# Fitting a nanobody to a mixed surface on acetyltransferase Pat

This site on the acetyltransferase Pat from Roseovarius posed a problem of mixed chemistry. A hydrophobic patch, including phenylalanine, isoleucine and leucine, lay among acidic side chains and arginines. A binder had to cover the greasy surface without stranding a charge or bringing like charges together. All structures and outcomes here were computed by a model, and none was tested experimentally.

Target sequence: MRPDRSAIFGKNKTGPLPIAEKSARMRKQRQVDATSLMAFFSELSEQTLFSRFMIALPTVPPSIFERLCDVDGNRHVGIVALDSNGNLIAEARYIRDQDSETSAEFALSIAEGWRGIGLATSMMKEIETEAQKNGIETLWADVLAENASMLALARKLGYQISRNPHDPCCKLLRKRLSSVQEMKEAA

Starting nanobody: QVQLVESGGGLVQAGGSLRLSCAASGFTSRVWRMEWYRQAPGKEREGVASILRDGHGTRYADSVKGRFTISRDNAKNTVYLQMNSLKPEDTAVYYCNVELKLGIYVLGDYWGQGTQVTVSA

Predicted complex (target, then binder):
Amino acid sequence: MRPDRSAIFGKNKTGPLPIAEKSARMRKQRQVDATSLMAFFSELSEQTLFSRFMIALPTVPPSIFERLCDVDGNRHVGIVALDSNGNLIAEARYIRDQDSETSAEFALSIAEGWRGIGLATSMMKEIETEAQKNGIETLWADVLAENASMLALARKLGYQISRNPHDPCCKLLRKRLSSVQEMKEAA
Amino acid sequence: QVQLVESGGGLVQAGGSLRLSCAASGFTSRVWRMEWYRQAPGKEREGVASILRDGHGTRYADSVKGRFTISRDNAKNTVYLQMNSLKPEDTAVYYCNVELKLGIYVLGDYWGQGTQVTVSA
């Protein structure tokens, strides 16, 4: 009797086993994640920070950090990913627009050593699910035109990509989400 | 230091037009929201028009819809208010307000010192 390959490695049903046992667990961000988020952002490269914040920053300012931690489960929802030691290695979030109850901006950061394993896709799908639950109909982002990895992710996830007519260095990503009621009817 | 330079105010007869400008400088963050407010003597300051950096989300006070148009030039960090079909009740000091943003986070806002618009009958 041959041992069950899936029981030994867990994820080989869809392809080769992952190289190295890099695994990440996702959960909703909590307000108490402040110290872990500070550590995560302190370890990001300047290029990653620039892509995330769209301006040259050596470190994340304290005032931004307070806003990062101000999650409420409705207007501001964060998803964090953790390695096996409990260190934060990725974050994704949305913040509901000030002028619209049905539109929200999203953002995503992944530590450089954790890219290329499908984590970005998984985190964004969770953000979209949370947004749908909270009545958001449109997710959007304003990204650097040179941010090829974010643009590729956006195409994979079905975002429309357009030139920002007021900011030529940037692309506008936009996706209309199905409502929870529409999702139930389609199932 | 953040600086807002407003211009384009003046005296005009009813039915005329003016174009206000407000140029913002002195910041390292992106200018996200640019707005025009006005305050007539003895009245509260009221919002007139608003525009976001990506050009969507323009909003107007009901009293100016169809007569005023807000626009912006992000390369110059300048917001404009084209005011047509002016009425005496449009007489006020017009203020520019700009809101700075870092990533998805709004940092705060800044006010200009105002420019007078006077519409004579």
């Amino acid at each position: 009797m041959r041992p069950d390959r899936s029981a030994i490695f867990g994820k080989n049903k869809t392809g080769p086993l992952p190289i190295a046992e890099k695994s990440a667990r996702m959960r909703k961000q909590r307000q108490v994640d402040a110290t872990s988020l500070m550590a995560f952002f302190s370890e990001l490269s300047e290029q990653t920070l620039f892509s995330r914040f769209m301006i040259a920053l050596p470190t994340v300012p304290p005032s931004i950090f307070e806003r990062l931690c101000d999650v409420d489960g409705n207007r501001h929802v964060g998803i964090v990913a953790l390695d096996s030691n409990g260190n934060l290695i990725a974050e994704a979030r949305y913040i509901r627009d000030q002028d619209s109850e049905t539109s929200a901006e999203f953002a995503l950061s992944i530590a450089e050593g954790w890219r290329g394993i499908g984590l970005a896709t998984s985190m964004m799908k969770e953000i979209e699910t949370e947004a749908q639950k909270n009545g958001i109909e449109t997710l959007w982002a304003d990204v650097l035109a040179e941010n090829a990895s974010m643009l590729a992710l956006a195409r994979k996830l079905g975002y429309q990509i357009s030139r920002n007519p007021h900011d030529p260095c940037c692309k506008l990503l936009r996706k209309r989400l199905s409502s929870v009621q529409e999702m139930k009817e389609a199932a | 230091q953040v600086q807002l330079v407003e211009s384009g105010g003046g005296l005009v007869q009813a039915g005329g037009s003016l174009r206000l400008s407000c140029a913002a400088s002195g910041f390292t963050s992106r200018v996200w929201r640019m707005e025009w407010y006005r305050q007539a003597p003895g009245k509260e300051r009221e919002g007139v028009a608003s525009i976001l950096r990506d050009g969507h989300g323009t909003r107007y006070a009901d009293s100016v819809k169809g007569r005023f148009t807000i626009s912006r030039d992000n390369a110059k960090n300048t917001v404009y208010l084209q005011m047509n079909s002016l009425k005496p009740e449009d007489t006020a000091v017009y203020y520019c307000n700009v809101e700075l943003k870092l990533g998805i986070y709004v940092l705060g806002d800044y006010w200009g010192q105002g420019t007078q618009v006077t519409v004579s009958a």

Numbering runs sequentially along each chain and follows no antibody scheme. At the start, the binder's CDR3 loop covered the hydrophobic patch, while its Arg30, Arg33 and Arg53 paired with target aspartates. Each round changed the current lead, initially this nanobody.

## Round 1: p.Leu107Trp

Binder Leu107, in CDR3, rested against target Ile64 and made a backbone hydrogen bond to target Arg67. With p.Leu107Trp in the binder, predicted affinity fell sharply. The model could not place the variant reliably, perhaps because the bulky indole fitted poorly beside the target helix. The substitution was dropped.

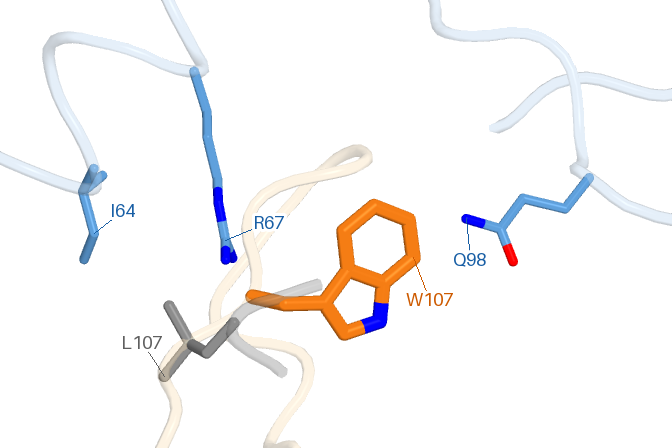
The p.Leu107Trp substitution near target Ile64, Arg67 and Gln98, with the old side chain gray, the new one orange and target residues blue. These views use one predicted model apiece and draw its polar contacts as dashes; some don't hold up in repeat predictions, and the text doesn't count them.

## Round 2: p.Tyr105Lys and p.Leu107Val

Binder Tyr105, in CDR3, lay against target Phe53, Ile64, Arg67, Leu68, Arg93 and Ile95, hydrogen bonding to Arg93. Binder Leu107 met target Ile64 and Arg67. The predicted call on p.Tyr105Lys with p.Leu107Val was greatly reduced binding. No trustworthy complex emerged, and neither was kept. Lysine plausibly clashed chemically with a greasy pocket bordered by arginines, though valine may have contributed.

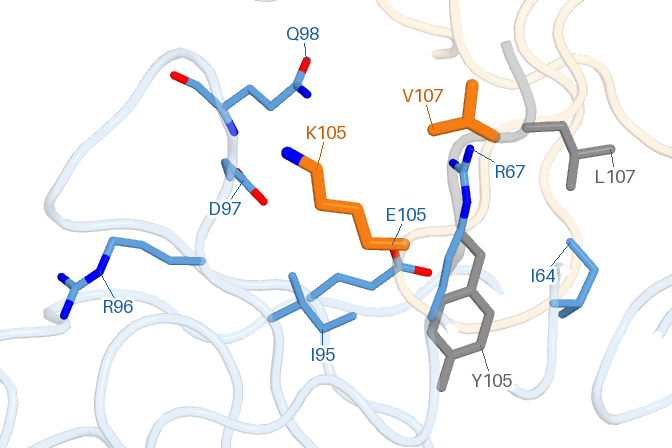
The p.Tyr105Lys and p.Leu107Val substitutions near target Ile64, Arg67, Ile95 and Glu105.

## Round 3: p.Lys101Ala

Binder Lys101, in CDR3, formed a salt bridge with target Glu105. The computed binding call for p.Lys101Ala was a large loss. The binding geometry became uncertain, so lysine stayed. Alanine cannot pair with a carboxylate, which suggested that this bridge helped anchor the loop.

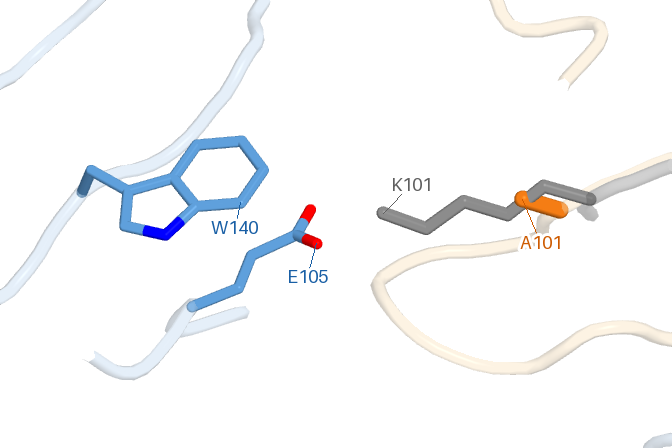
The p.Lys101Ala substitution beside target Glu105 and Trp140.

## Round 4: p.Gly55Thr, p.Leu102Phe and p.Tyr105Arg

Binder Gly55, in CDR2, grazed target His166. Binder Leu102, in CDR3, nestled among target Phe53, Ile55, Leu57, Pro61 and Ile64, and binder Tyr105 filled its arginine-bordered pocket. Together, p.Gly55Thr, p.Leu102Phe and p.Tyr105Arg seemed to hurt predicted binding badly. The variant had no dependable placement and was discarded. Crowding by phenylalanine, repulsion of arginine and lost glycine flexibility were all possible, but inseparable.

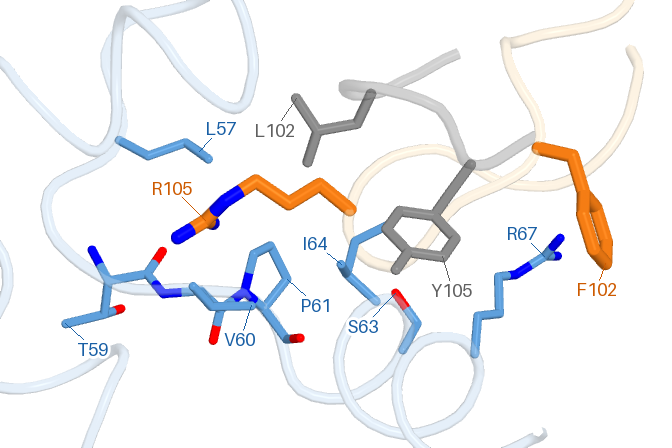
The p.Tyr105Arg and p.Leu102Phe substitutions, overlaid on the earlier design's pose, near target Leu57, Pro61, Ile64 and Arg67.

## Round 5: p.Gly55Ser

Binder Gly55 had only a glancing contact with target His166. When p.Gly55Ser went in alone, predicted affinity fell. The model was unsure of the complex, and glycine stayed. So faint a contact did not explain the loss; CDR2 may have needed a backbone conformation that glycine adopts most easily.

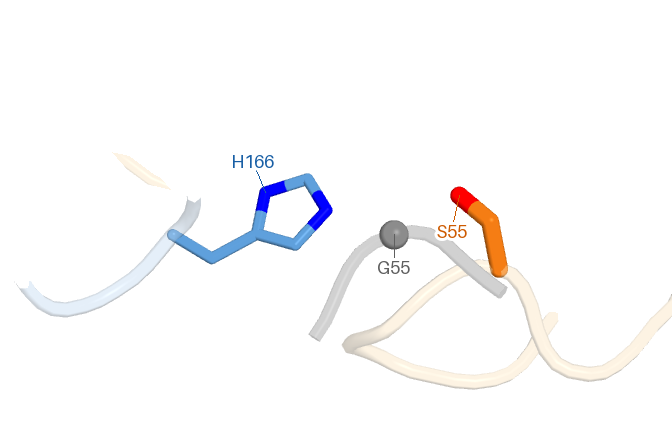
The p.Gly55Ser substitution beside target His166.

## Round 6: p.Leu102Asn and p.Ile104Ala

Binder Leu102 sat in the hydrophobic patch around target Phe53, while binder Ile104, also in CDR3, lay on target strand residues Ile95, Glu105, Phe106 and Ala107. For p.Leu102Asn with p.Ile104Ala, the prediction was much weaker binding. No convincing arrangement was found, and both were dropped. One made a greasy side chain polar and the other shortened one, so either could have undermined the packing.

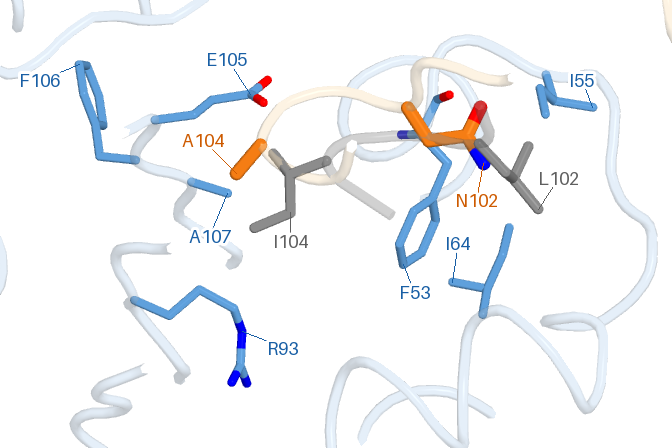
The p.Ile104Ala and p.Leu102Asn substitutions among target Phe53, Ile55, Ile64, Phe106 and Ala107.

## Round 7: p.Asp54Met and p.Val106Tyr

Binder Asp54, in CDR2, brushed target Trp140, Asn164, Pro165, His166 and Leu172. Binder Val106, in CDR3, made a backbone hydrogen bond to target Arg67. The modelled binding call for p.Asp54Met with p.Val106Tyr was essentially no change.

Methionine settled against target Asp142, Asn164 and Leu172, while tyrosine kept the backbone bond and reached target Gln98. The added contact brought no net benefit, possibly because gains and costs cancelled. The current lead stood.

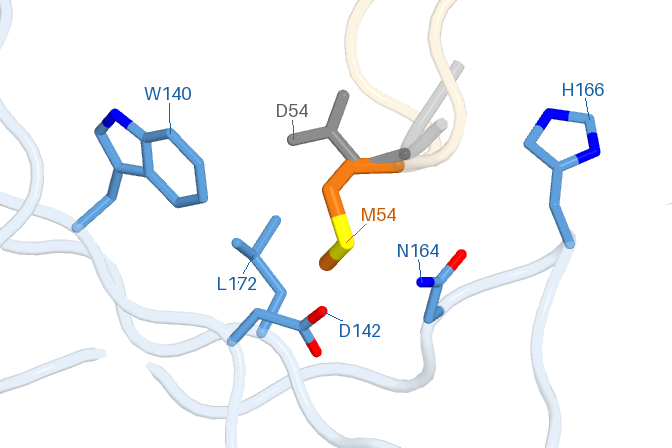
The p.Asp54Met substitution near target Trp140, Asp142, Asn164 and Leu172.

## Round 8: p.Ile104Leu

Binder Ile104 lay across target Ile95, Glu105, Phe106 and Ala107. The p.Ile104Leu change seemed to hurt predicted binding severely. The model lost confidence in the complex, and isoleucine stayed. These isomers are similarly hydrophobic, so shape was the likely issue: isoleucine branches nearer the backbone, which may have suited the target's strands.

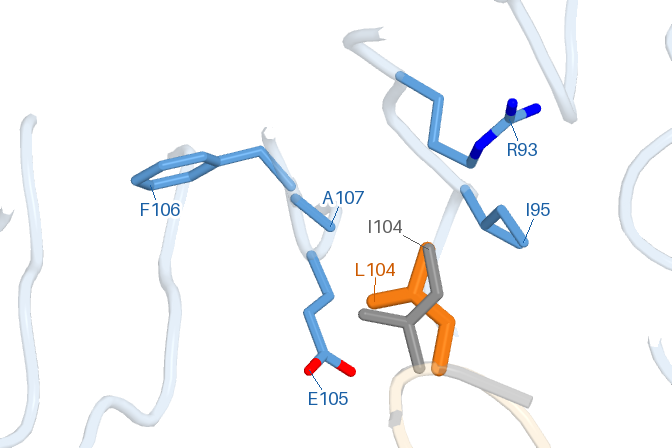
The p.Ile104Leu substitution against target Arg93, Ile95, Glu105, Phe106 and Ala107.

## Round 9: p.Leu107Gly

Binder Leu107 covered target Ile64, with its backbone bonded to target Arg67. On introducing p.Leu107Gly, predicted affinity dropped. The variant could not be positioned with confidence and was set aside. Removing the side chain probably uncovered Ile64 and loosened the loop.

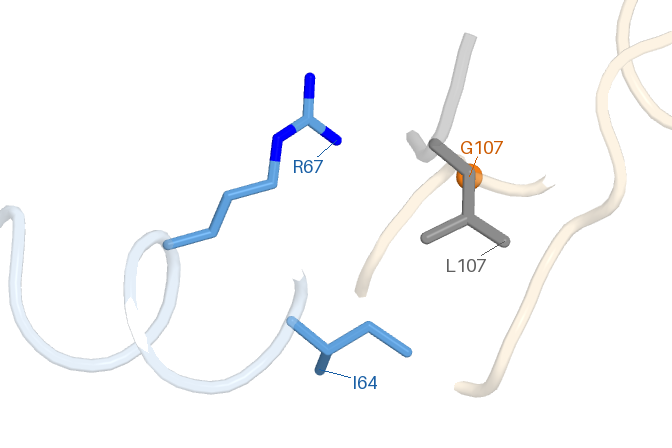
The p.Leu107Gly substitution beside target Ile64 and Arg67.

## Round 10: p.Leu52Arg

Binder Leu52, in CDR2, had no consistent contact with the target. The predicted call on p.Leu52Arg was enhanced binding, and this variant became the current lead.

The arginine formed a salt bridge with target Asp99, and binder Val106 gained contact with target Gln98. A long, positive side chain apparently reached an acidic loop that leucine could not use. That seemed to outweigh its closeness to the like charge of target Arg174.

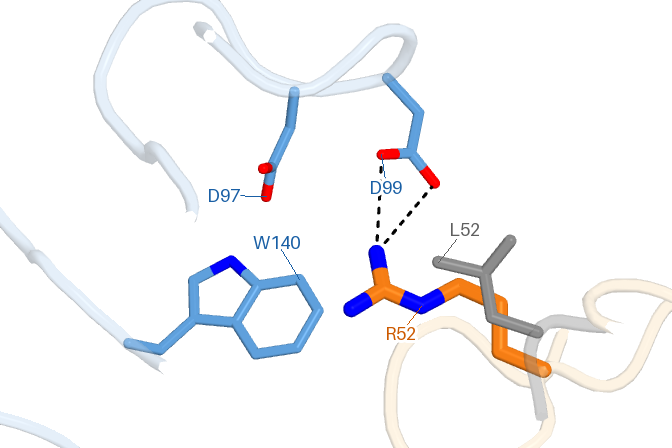
The p.Leu52Arg substitution near target Asp97, Asp99 and Trp140.

## Round 11: p.Asp54Gln and p.Leu107Ile

In the current lead, binder Asp54 leaned on target Leu172, and binder Leu107 made its backbone bond to target Arg67. The computed binding call for p.Asp54Gln with p.Leu107Ile was a loss, and neither was kept.

Glutamine hydrogen bonded to target Asp142 and Asn164. Isoleucine touched target Ile64 but lacked the backbone bond. New hydrogen bonds need not repay the cost of shedding water, and removing a negative charge near target Arg174 may also have mattered.

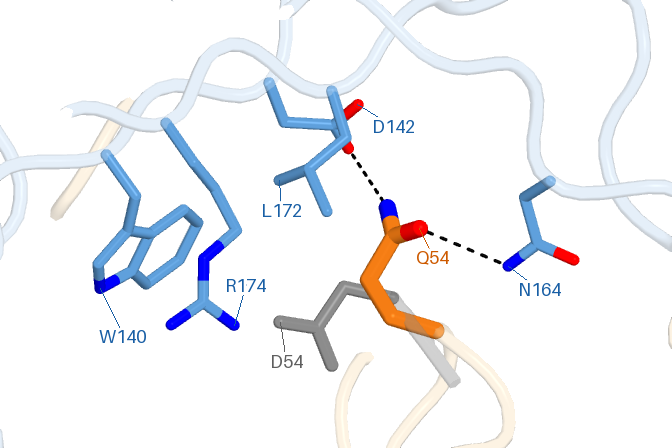
The p.Asp54Gln substitution near target Asp142, Asn164, Leu172 and Arg174.

## Round 12: p.Asp54Gly, p.Lys101Ile and p.Val106Gly

Binder Asp54 touched target Leu172, binder Lys101 paired with target Glu105, and binder Val106 met target Arg67 and Gln98. The combination of p.Asp54Gly, p.Lys101Ile and p.Val106Gly seemed to do great harm to predicted binding. It gave no credible complex and was abandoned. Losing the lysine bridge could have sufficed, as in round 3, although the glycines may have added to the damage.

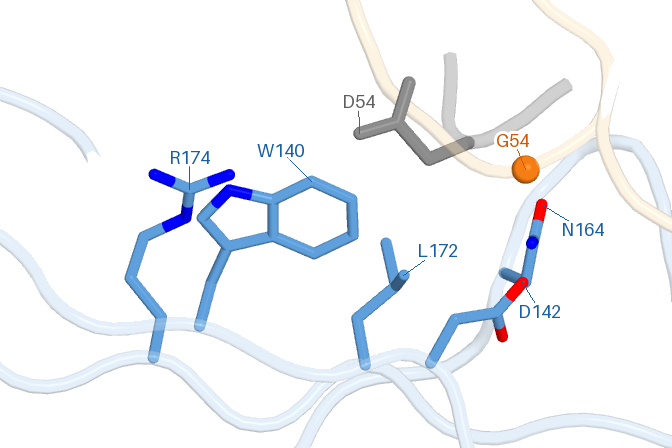
The p.Asp54Gly substitution, overlaid on the earlier design's pose, near target Trp140, Asp142, Leu172 and Arg174.

## Round 13: p.Glu99Ser and p.Tyr105Val

Binder Glu99, in CDR3, skimmed target Gln98. Binder Tyr105 now lay against target Ile64, Arg67, Leu68 and Ile95. With p.Glu99Ser and p.Tyr105Val in the binder, predicted affinity rose, and both entered the current lead.

Serine made no lasting contact, while valine retained target Ile64, Arg67 and Leu68. Binder Ile104 gained contact with target Phe106, but binder Leu102 lost target Ile55, and binder Gly103 lost its backbone bond to target Phe53. These contacts did not clearly explain the gain. Removing a negative charge near the acidic loop may have helped, as may a more compact hydrophobic group at binder position 105.

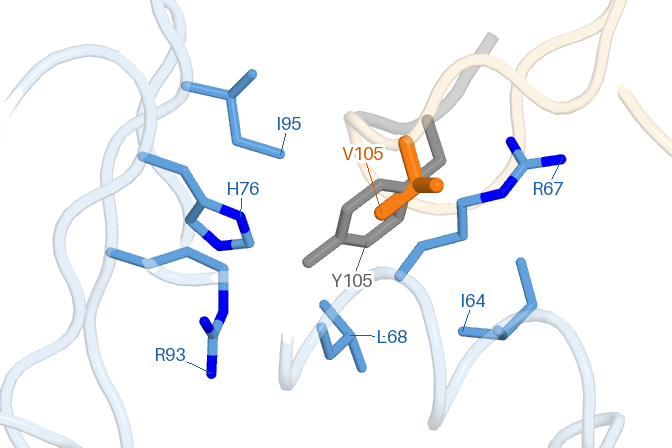
The p.Tyr105Val substitution among target Ile64, Arg67, Leu68, Arg93 and Ile95.

## Round 14: p.Ser29Ala, p.Ile51Thr and p.Leu107Phe

Binder Ser29, in CDR1, grazed target Ile55, and binder Ile51, in CDR2, grazed target His166. Binder Leu107 met target Ile64 and bonded to Arg67. The predicted call on p.Ser29Ala, p.Ile51Thr and p.Leu107Phe together was greatly enhanced binding, and all were carried forward.

Alanine and threonine remained marginal contacts. Phenylalanine lay on target Ile64 without the backbone bond, and binder Leu102 regained target Ile55. A flat ring smaller than tryptophan may have covered the helix well, but no substitution was isolated, and the contacts changed little for so large a gain.

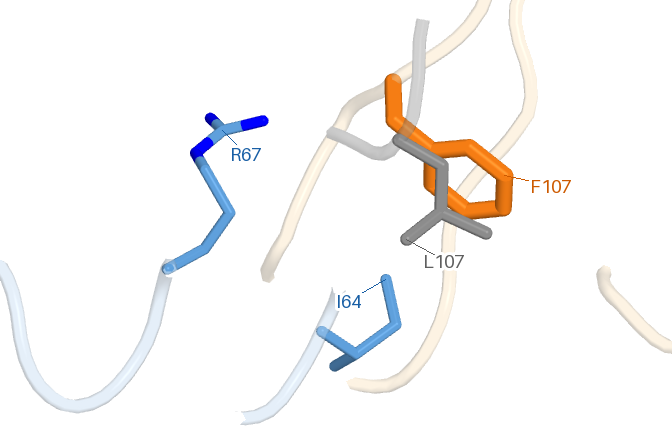
The p.Leu107Phe substitution beside target Ile64 and Arg67.

## Round 15: p.Arg30Phe, p.Thr51Tyr and p.Asp54Phe

Binder Arg30, in CDR1, touched target Met54 and formed salt bridges with Asp142 and Asp167. Binder Thr51 brushed target His166, while binder Asp54 touched target Leu172 and now paired with Arg174. The modelled binding call for p.Arg30Phe, p.Thr51Tyr and p.Asp54Phe was a loss, so the current lead stood.

Binder Phe30 met target Met54 and Ile55, binder Tyr51 hydrogen bonded to target His166, and binder Phe54 lay on target Trp140, Asp142, Asn164 and Leu172. Binder Arg52 no longer sat close to target Arg174, but binder Asn74 lost its bond to target Asp167 and binder Leu102 lost target Ile55. Aromatic packing probably could not replace the salt bridges on this charged surface.

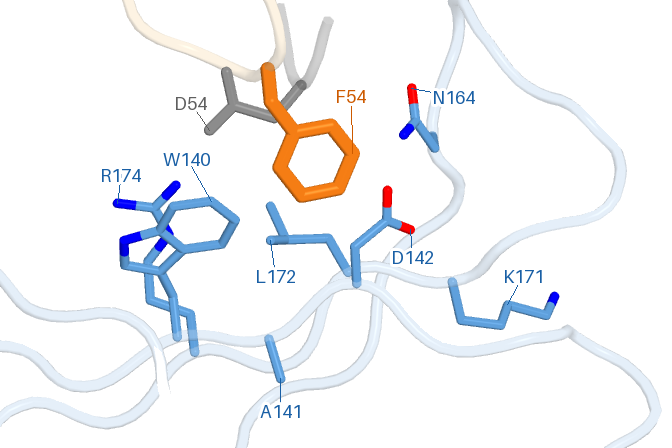
The p.Asp54Phe substitution near target Trp140, Asp142, Asn164, Leu172 and Arg174.

## Round 16: p.Gly103Pro, p.Ile104Met and p.Phe107Trp

Binder Gly103 lightly touched target Arg52, Phe53 and Glu105. Binder Ile104 spanned target Arg93 to Ile95 and Glu105 to Ala107, and binder Phe107 covered target Ile64. Combining p.Gly103Pro, p.Ile104Met and p.Phe107Trp seemed to hurt predicted binding greatly, and none was kept.

Proline pressed against target Arg52, Phe53 and Met54. Methionine kept the strand contacts and added backbone bonds to target Arg67 and Glu105, while tryptophan also reached target Pro61. However, the nanobody shifted: its Trp32 left target Trp140, and its Arg33 and Arg52 lost bridges to target Asp99 and Asp97, respectively. Reshaping CDR3 apparently bought local contacts at the expense of other loops.

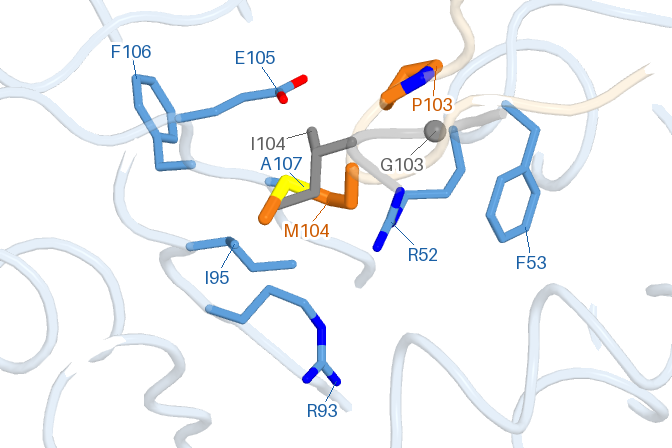
The p.Ile104Met and p.Gly103Pro substitutions near target Arg52, Phe53, Ile95 and Glu105.

## What this target wants from a binder

The best design came from round 14 and carried p.Ser29Ala, p.Ile51Thr, p.Leu52Arg, p.Glu99Ser, p.Tyr105Val and p.Leu107Phe. It was predicted to bind far better than the start, with a confidently modelled interface.

Final nanobody: QVQLVESGGGLVQAGGSLRLSCAASGFTARVWRMEWYRQAPGKEREGVASTRRDGHGTRYADSVKGRFTISRDNAKNTVYLQMNSLKPEDTAVYYCNVSLKLGIVVFGDYWGQGTQVTVSA

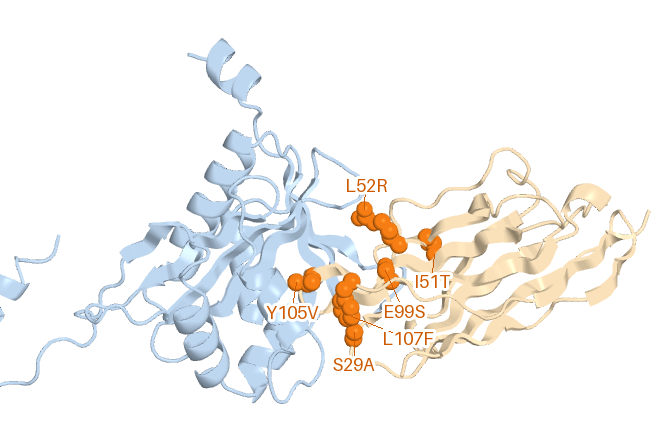
The whole final complex, with the target pale blue, the binder pale orange and side chains that differ from the start as orange spheres.

The predictions favored a closely fitted hydrophobic CDR3: Leu102 in the patch around target Phe53, Ile104 on the target strands, Val105 against target Ile64 and Leu68, and Phe107 over target Ile64. Binder Val106 supplied a backbone bond to target Arg67, and binder Trp32 covered target Trp140.

Around this core, they favored complementary charges. Binder Lys101 paired with target Glu105, binder Arg52 with target Asp97 and Asp99, and binder Arg33 with target Asp99. Binder Arg30 bridged target Asp142 and Asp167, the latter shared with binder Arg53. Binder Asp54 answered target Arg174, although this position appeared less strict.

The predictions argued against removing binder Lys101, replacing Gly55, swapping Ile104 even for leucine, or putting tryptophan or glycine at binder position 107. Less certainly, because these changes came in combinations, they disfavored positive charge at binder position 105, replacing Leu102, and trading salt bridges for aromatic bulk.